The target was a phage protein from Gammaproteobacteria.

Target sequence: MTREQIKEMMDAYLKAEMEILQGKSITFNGQSMTMENLSEIRKGREYWERRYSQSSTSSRKSPGYKLARF

The binder was a helical minibinder of 86 residues.

Starting sequence: SSLRMRLIRMQKRLIRRRLKGGPGVAAEIKARLKELEKAARKAGDREIFELARLVRGFADGPPSLLMQLLDVVEKAEAKQEAAEAQ

Modelled complex:
Amino acid sequence: MTREQIKEMMDAYLKAEMEILQGKSITFNGQSMTMENLSEIRKGREYWERRYSQSSTSSRKSPGYKLARF
Amino acid sequence: SSLRMRLIRMQKRLIRRRLKGGPGVAAEIKARLKELEKAARKAGDREIFELARLVRGFADGPPSLLMQLLDVVEKAEAKQEAAEAQ
Repeated sequence: MTREQIKEMMDAYLKAEMEILQGKSITFNGQSMTMENLSEIRKGREYWERRYSQSSTSSRKSPGYKLARF
Repeated sequence: SSLRMRLIRMQKRLIRRRLKGGPGVAAEIKARLKELEKAARKAGDREIFELARLVRGFADGPPSLLMQLLDVVEKAEAKQEAAEAQ
């Protein structure tokens, strides 16, 4: 996906999150969404935010590491 | 006023302070919002808890996004004022 497509996904999820927190019932990705779906919407927003941040920084490609450390 | 109304109004003041003070006050604002999240969770107020988490997550955000968050919080304030008037 392009960086702009990633941003569009992030922005769509953020808008959905804001509308739900205003008490609205919305249609998102063909589904009716309410406060009961907030955690699912927020997880999607956080995922796309991470991808957007990673795509725009000085690290332009994934390192070759396998990070299994804890 | 109720605890819920106080927490909503505190979020409103914190966003406005962030808008006025710029990025330099964001750390303080985040700390205050984390305390607000704890108070909302202790009170069992999921709606205010989740709103505070959103605001804290974007306390470093650009002014246009912070204005959108302020609008969300102001709408929450108006809804709560109407509920308490009944």

The site on the target was mostly helical. It combined hydrophobic residues (Leu14, Met18, Leu21, Leu38 and, in a loop, Met35) with charged ones (Glu17, Arg42, Arg45 and Glu49). The binder faced it with helices 3 and 4.

All structures and binding effects here were computed rather than measured. Each mutant was built on and compared with the parent sequence, meaning the best design up to that point.

## Mutant 1: p.Glu50Ser + p.Phe58Thr

In binder helix 3, Glu50 lay against target Met35 and Leu38 and held target Arg42 through a salt bridge and a backbone hydrogen bond. Phe58 contacted target Leu14, Arg45 and Glu49. The mutant was predicted to bind far less strongly than the parent sequence. No reliable pose emerged, though both shorter side chains probably fell short of their partners.

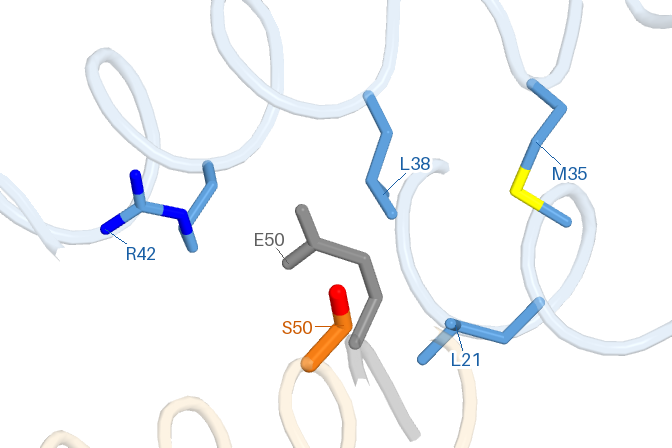
Binder p.Glu50Ser, with the old side chain gray, the new one orange, and target Leu21, Met35, Leu38 and Arg42 blue. Dashes in these pictures mark polar contacts in a single prediction; the description keeps to bonds found in a majority of the models.

## Mutant 2: p.Glu50Phe + p.Leu65Phe

Phenylalanine replaced both Glu50, the partner of target Arg42, and Leu65, which reached target Leu14 from helix 4. The modelled hold was much looser. The binder could not be placed with confidence, but a phenyl ring could not have kept the salt bridge.

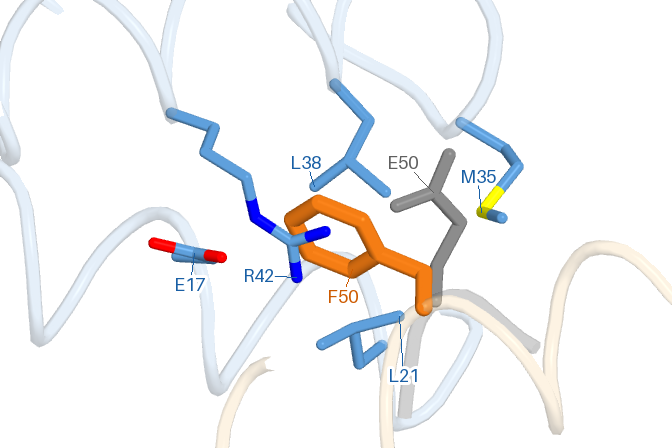
Binder p.Glu50Phe, overlaid on the parent pose, with target Met35, Leu38 and Arg42.

## Mutant 3: p.Glu50Ala + p.Leu69Pro

Glu50 lost the carboxylate facing target Arg42, while Leu69, which rested on target Met18, became proline. Predicted binding suffered badly. The pose was uncertain, and proline may have added to the damage by distorting helix 4.

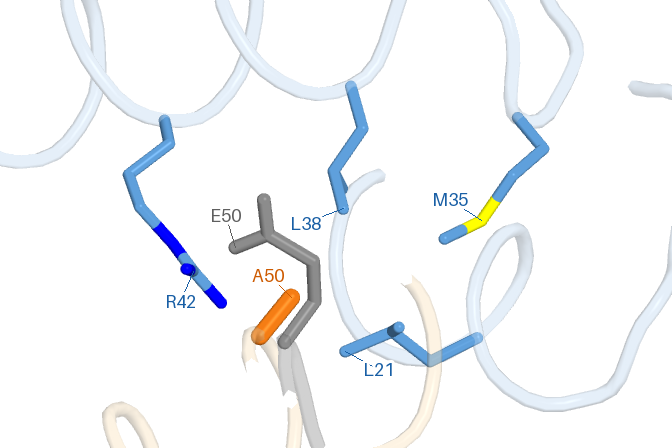
Binder p.Glu50Ala, overlaid on the parent pose, with target Met35, Leu38 and Arg42.

## Mutant 4: p.Gln68Tyr + p.Val72Leu

Gln68 and Val72 in helix 4 both touched target Met18, and Val72 also met target Gln22. This mutant was expected to bind far more weakly than the parent sequence. It had no dependable pose; perhaps the larger side chains crowded the target helix.

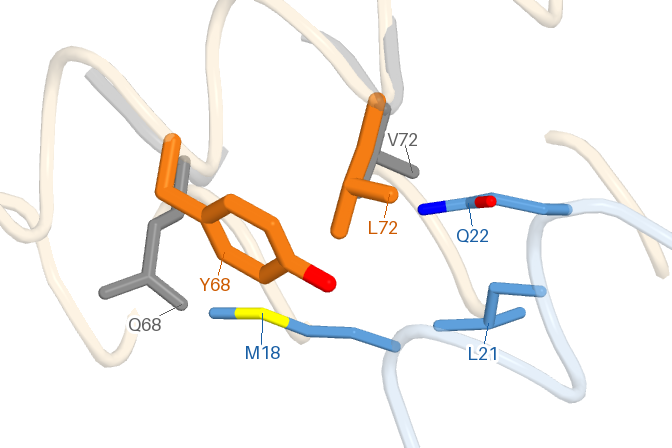
Binder p.Gln68Tyr + p.Val72Leu, overlaid on the parent pose, with target Met18, Leu21 and Gln22.

## Mutant 5: p.Glu50Lys + p.Leu69Phe

These mutations reversed the charge opposite target Arg42 and enlarged the residue on target Met18. The computed grip was much looser, with the pose unresolved. Charge repulsion and crowding were both plausible causes.

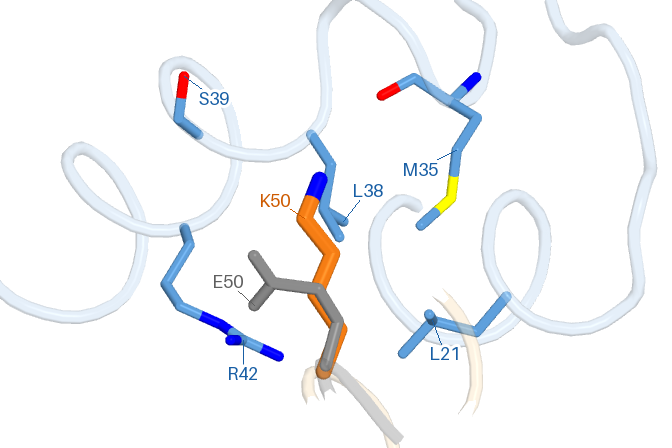
Binder p.Glu50Lys, overlaid on the parent pose, with target Leu38, Ser39 and Arg42.

## Mutant 6: p.Arg53Lys + p.Phe58Asn

Arg53 in helix 3 leaned on target Arg42 despite their like charges, while Phe58 covered target Leu14, Arg45 and Glu49. Modelled binding suffered. No trustworthy contacts could be read, but losing the aromatic surface seemed the likelier cause, since lysine was a conservative change.

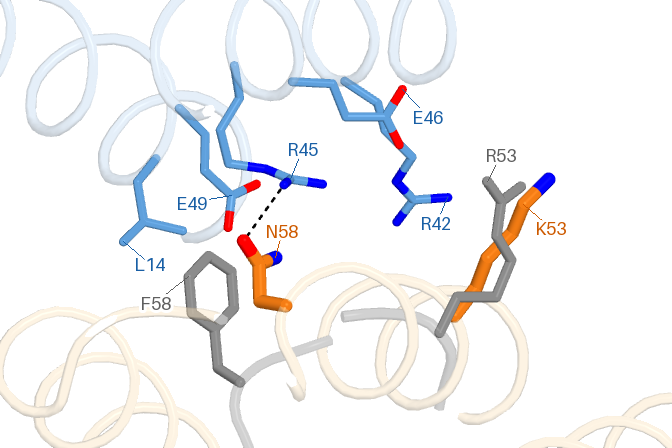
Binder p.Arg53Lys + p.Phe58Asn with target Leu14, Arg42, Arg45 and Glu49.

## Mutant 7: p.Glu50Ile + p.Val72Glu

Glu50, paired with target Arg42, became hydrophobic, and Val72, beside target Met18 and Gln22, became acidic. The mutant was predicted to bind far less strongly, leaving the starting design as the parent sequence. The pose was again doubtful. Each mutation probably mismatched its surroundings, one removing a salt bridge and the other putting charge against methionine.

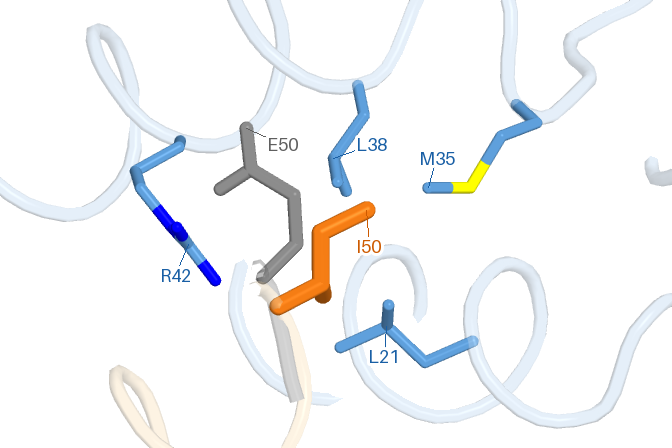
Binder p.Glu50Ile, overlaid on the parent pose, with target Met35, Leu38 and Arg42.

## Mutant 8: p.Glu47Arg + p.Phe58Tyr

Near opposite ends of helix 3, Glu47 touched target Met35 and Phe58 met target Leu14, Arg45 and Glu49. The predicted hold was firmer, and both mutations were carried forward.

In a shifted pose, Arg47 lay against target Leu21 and Gly23, while Tyr58 kept target Leu14 and hydrogen-bonded to target Glu49. Binder Leu54 traded target Leu21 for Leu14 and Arg45. Binder Glu50 moved from target Met35 to Leu21 and lost its backbone hydrogen bond. The tyrosine hydroxyl plausibly helped, although its effect could not be separated from the arginine's.

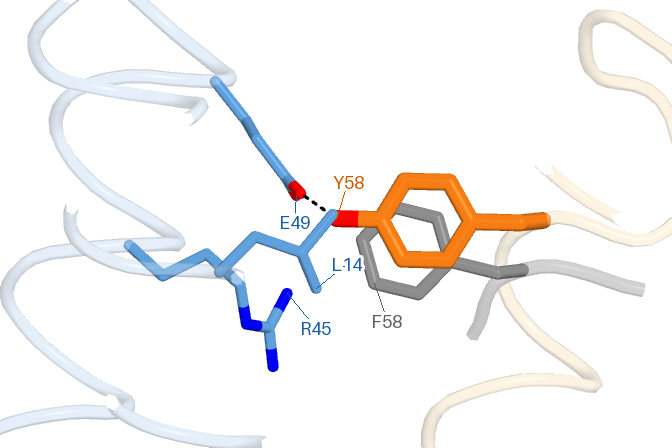
Binder p.Phe58Tyr with target Leu14, Arg45 and Glu49.

## Mutant 9: p.Leu54Val + p.Leu69Ala

Leu54 in helix 3 now sat among target Leu14, Glu17, Met18 and Arg45, with Leu69 also on target Met18. Computed binding suffered severely, and no convincing pose remained. Trimming both leucines probably left the hydrophobic centre underfilled.

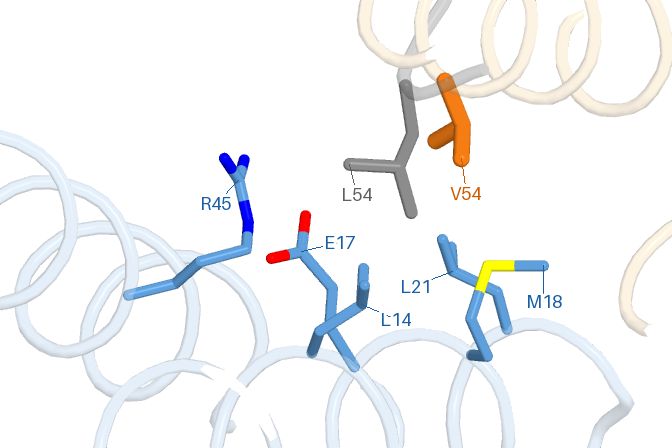
Binder p.Leu54Val, overlaid on the parent pose, with target Leu14, Glu17, Met18 and Arg45.

## Mutant 10: p.Leu54Met + p.Ala76Val

The same central Leu54 became methionine, while Ala76 in helix 4, which had no steady contact, became valine. The mutant was predicted to bind far more strongly and became the parent sequence.

Met54 spanned target Leu14, Glu17, Met18 and Leu21, whereas Val76 only grazed target Leu21 and Gln22. Hydrogen bonds to the target backbone appeared, from binder Arg46 to Met35 and from binder Arg47 to Ile20 and Leu21. The longer, flexible methionine may have fitted the surface better, though valine could also have contributed.

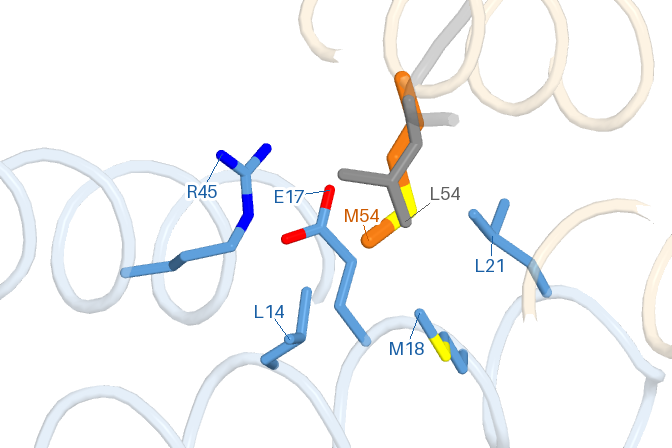
Binder p.Leu54Met with target Leu14, Glu17, Met18 and Leu21.

## Mutant 11: p.Leu69Phe + p.Lys79Thr

In helix 4, Leu69 contacted target Met18 and Lys79 hydrogen-bonded to the backbone of target Gln22. Against the parent sequence, the modelled hold was much looser. Phe69 reached target Leu14 and Met18, while Thr79 merely brushed target Lys24. The pose shifted, binder Gln68 left target Met18, and the backbone hydrogen bonds rearranged. The ring may have displaced the binder just as the lysine's tether was lost.

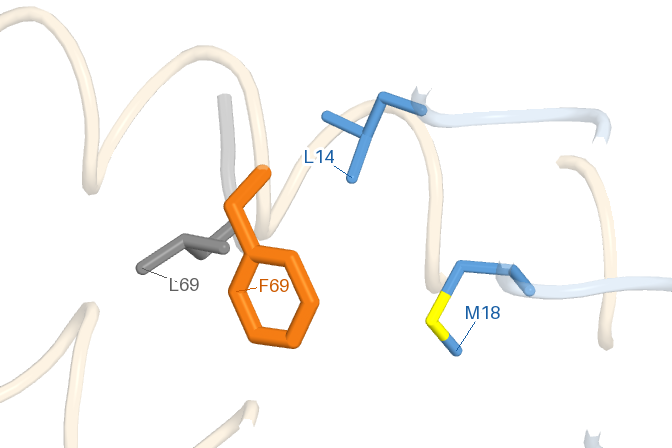
Binder p.Leu69Phe with target Leu14 and Met18, the parent binder overlaid on the new pose.

## Mutant 12: p.Tyr58Gln + p.Val76Asn

Tyr58 lay against target Leu14, Arg45 and Glu49, hydrogen-bonding to the latter two, and Val76 skimmed target Leu21 and Gln22. Predicted binding fell sharply, with no reliable pose. Glutamine could offer hydrogen bonds but presumably could not replace the ring's packing.

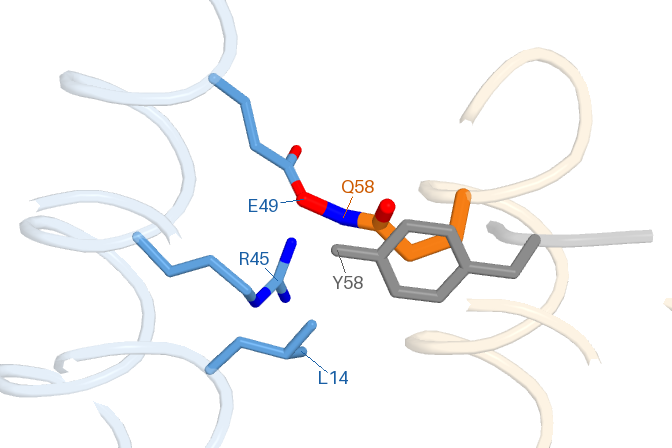
Binder p.Tyr58Gln with target Leu14, Arg45 and Glu49.

## Mutant 13: p.Arg46Ile + p.Lys79Arg

Arg46 in helix 3 touched target Met35 and bonded to its backbone, while Lys79 bonded to that of target Gln22. The mutant was expected to bind less strongly than the parent sequence. Arg79 hydrogen-bonded to the target backbone at Gln22 and Gly23, but Ile46 scarcely reached target Met35, and binder Tyr58 lost its packing against target Glu49. Those losses may have outweighed the gain.

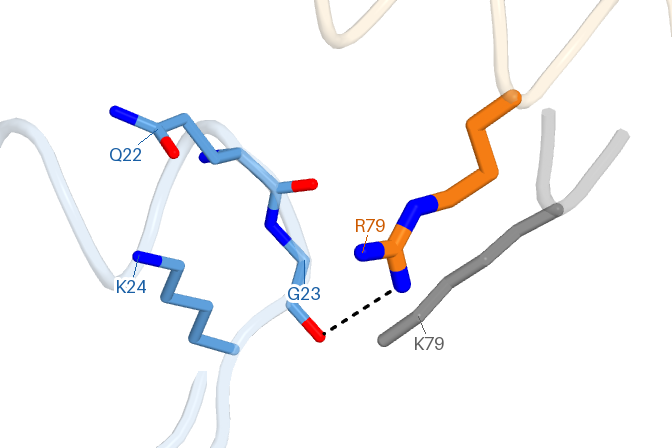
Binder p.Lys79Arg with target Gln22, Gly23 and Lys24.

## Mutant 14: p.Arg46Glu + p.Tyr58Gln

This pair changed Arg46, on target Met35, and Tyr58, on target Leu14, Arg45 and Glu49. The computed hold was looser. Glu46 still touched target Met35 without the hydrogen bond, and Gln58 made only glancing contact with the tyrosine's partners, again suggesting that the ring mattered.

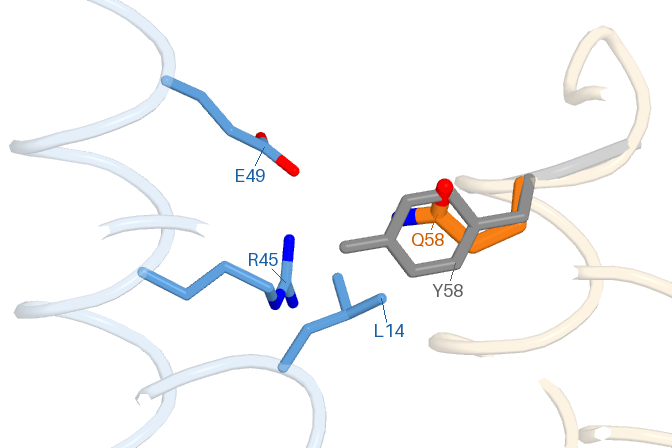
Binder p.Tyr58Gln with target Leu14, Arg45 and Glu49, the parent binder overlaid on the new pose.

## Mutant 15: p.Arg47Trp + p.Glu50Asp

Arg47 bonded to the target backbone at Ile20 and Leu21 and contacted target Leu21 and Met35. Glu50 rested on target Leu38. Predicted binding suffered. Trp47 retained the bond to target Leu21 and the Met35 contact, and Asp50 stayed on target Leu38. However, binder Arg46 and Lys79 lost their bonds to the target backbone, so the cost may have been partly indirect.

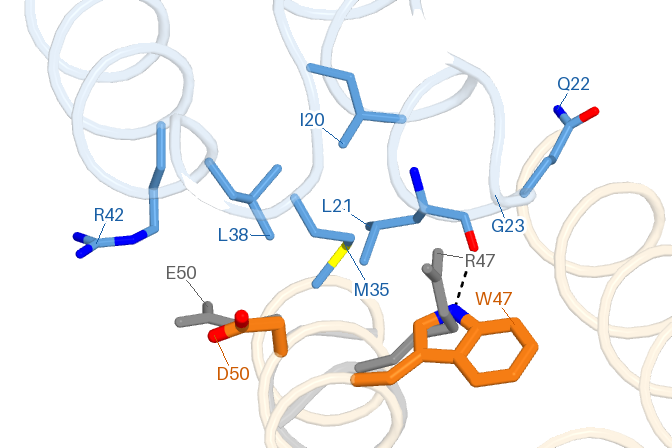
Binder p.Arg47Trp + p.Glu50Asp with target Ile20, Leu21, Met35 and Leu38.

## Mutant 16: p.Arg46Glu + p.Arg47Gln

Between them, these arginines bonded to the target backbone at Met35, Ile20 and Leu21. The mutant was predicted to bind about as strongly as the parent sequence, which was retained. Glu46 touched target Met35, and Gln47 kept the bond to target Leu21. Positive charge therefore seemed dispensable here, pointing to the tyrosine as the main loss in mutant 14.

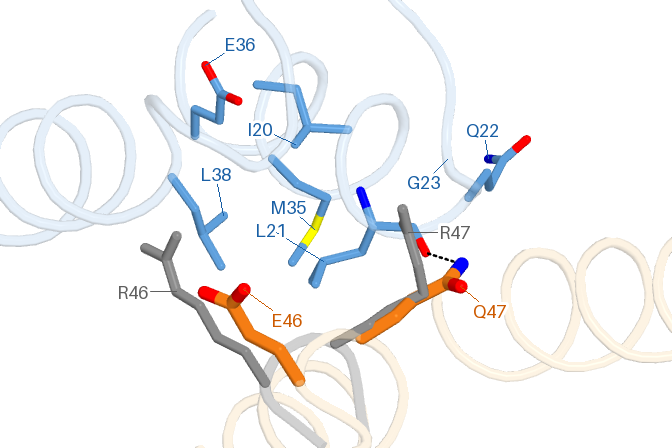
Binder p.Arg46Glu + p.Arg47Gln with target Ile20, Leu21 and Met35.

## Mutant 17: p.Arg53Lys + p.Leu65Thr

Arg53 pressed against the like-charged target Arg42, and Leu65 touched target Leu14. The modelled hold was firmer, and this became the parent sequence. Lys53 stayed near target Arg42 without packing against it, Thr65 kept target Leu14, and binder Glu50 regained its backbone hydrogen bond to target Arg42. Easing the contact between positive side chains may have helped, but neither mutation was tested alone.

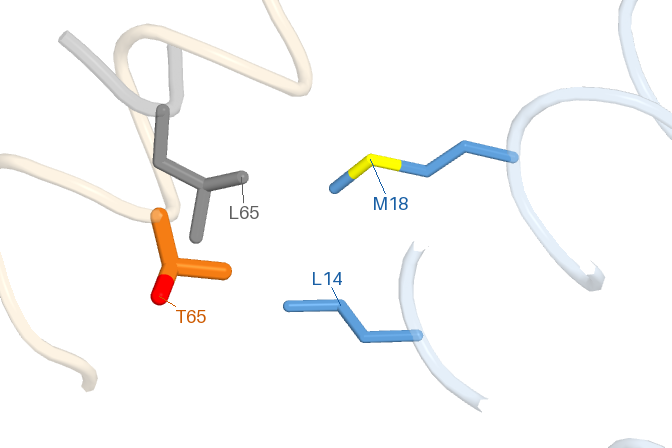
Binder p.Leu65Thr with target Leu14 and Met18.

## Mutant 18: p.Lys30Asn + p.Tyr58Trp

Lys30 in helix 2 had no lasting target contact, whereas Tyr58 engaged target Leu14, Arg45 and Glu49. Computed binding suffered greatly. Asn30 also found no steady partner, Trp58 kept only target Leu14, and binder Thr65 lost that same residue. The bulkier indole probably could not reproduce tyrosine's hydrogen-bonding geometry.

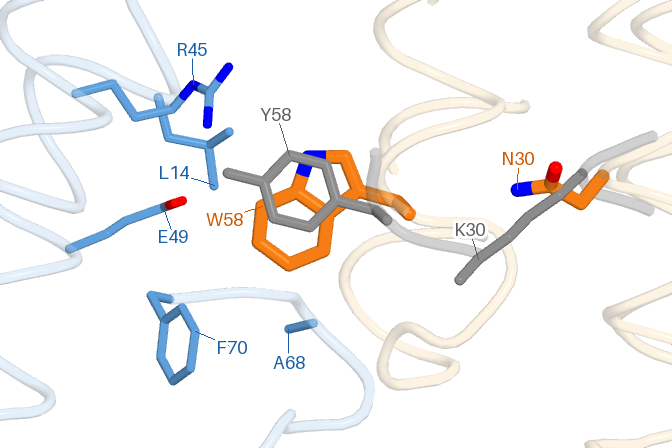
Binder p.Lys30Asn + p.Tyr58Trp with target Leu14, Arg45 and Glu49.

## Mutant 19: p.Glu50Gln + p.Asp60Val

Glu50 touched target Leu38 and formed a salt bridge with target Arg42, while Asp60, in a binder loop, made no steady contact. The mutant was predicted to bind about as strongly as the parent sequence and was not carried forward. Gln50 kept the packing and backbone bond and replaced the salt bridge with a hydrogen bond; Val60 remained unengaged. Reach and hydrogen bonding thus appeared more important than charge at binder position 50.

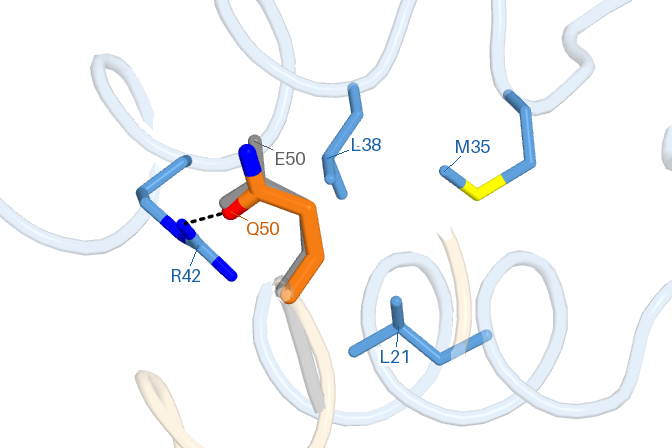
Binder p.Glu50Gln with target Leu38 and Arg42.

## What the predictions favored

The best design was mutant 17, predicted to bind far more strongly than the start. It carried p.Glu47Arg + p.Arg53Lys + p.Leu54Met + p.Phe58Tyr + p.Leu65Thr + p.Ala76Val, and its interface was modelled with confidence.

Final sequence: SSLRMRLIRMQKRLIRRRLKGGPGVAAEIKARLKELEKAARKAGDRRIFELAKMVRGYADGPPSTLMQLLDVVEKVEAKQEAAEAQ

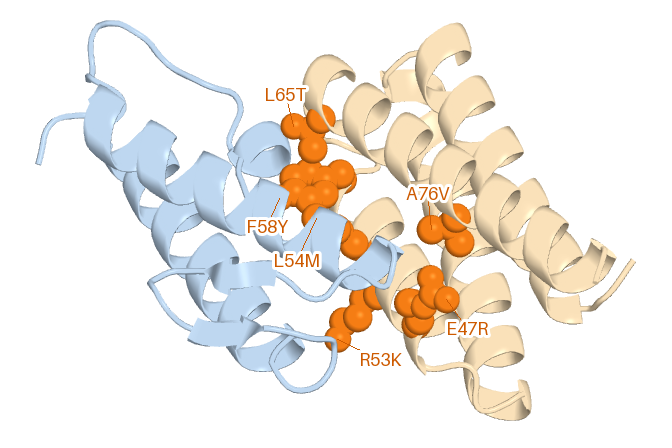
The final complex, with the target pale blue, the binder pale orange and side chains differing from the start as orange spheres.

Because the mutations came in pairs, preferences at single positions remained inferences. On binder helix 3, the predictions favored methionine at 54 across target Met18 and Leu21, and tyrosine at 58 to cover target Leu14 and hydrogen-bond to target Arg45 and Glu49. Position 50 suited glutamate or glutamine facing target Arg42, and position 47 suited arginine or glutamine bonding to the target backbone. Positive charge at 46 seemed optional, and lysine at 53 was favored together with threonine at 65.

On binder helix 4, they favored keeping Gln68, Leu69 and Val72 around target Met18, with valine at 76 beside target Gln22. They disfavored mutants with extra bulk around that methionine, alanine or proline at 69, an acid at 72 or valine at 54. The same went for short, hydrophobic or positive side chains at 50, and for tryptophan or nonaromatic polar residues at 58.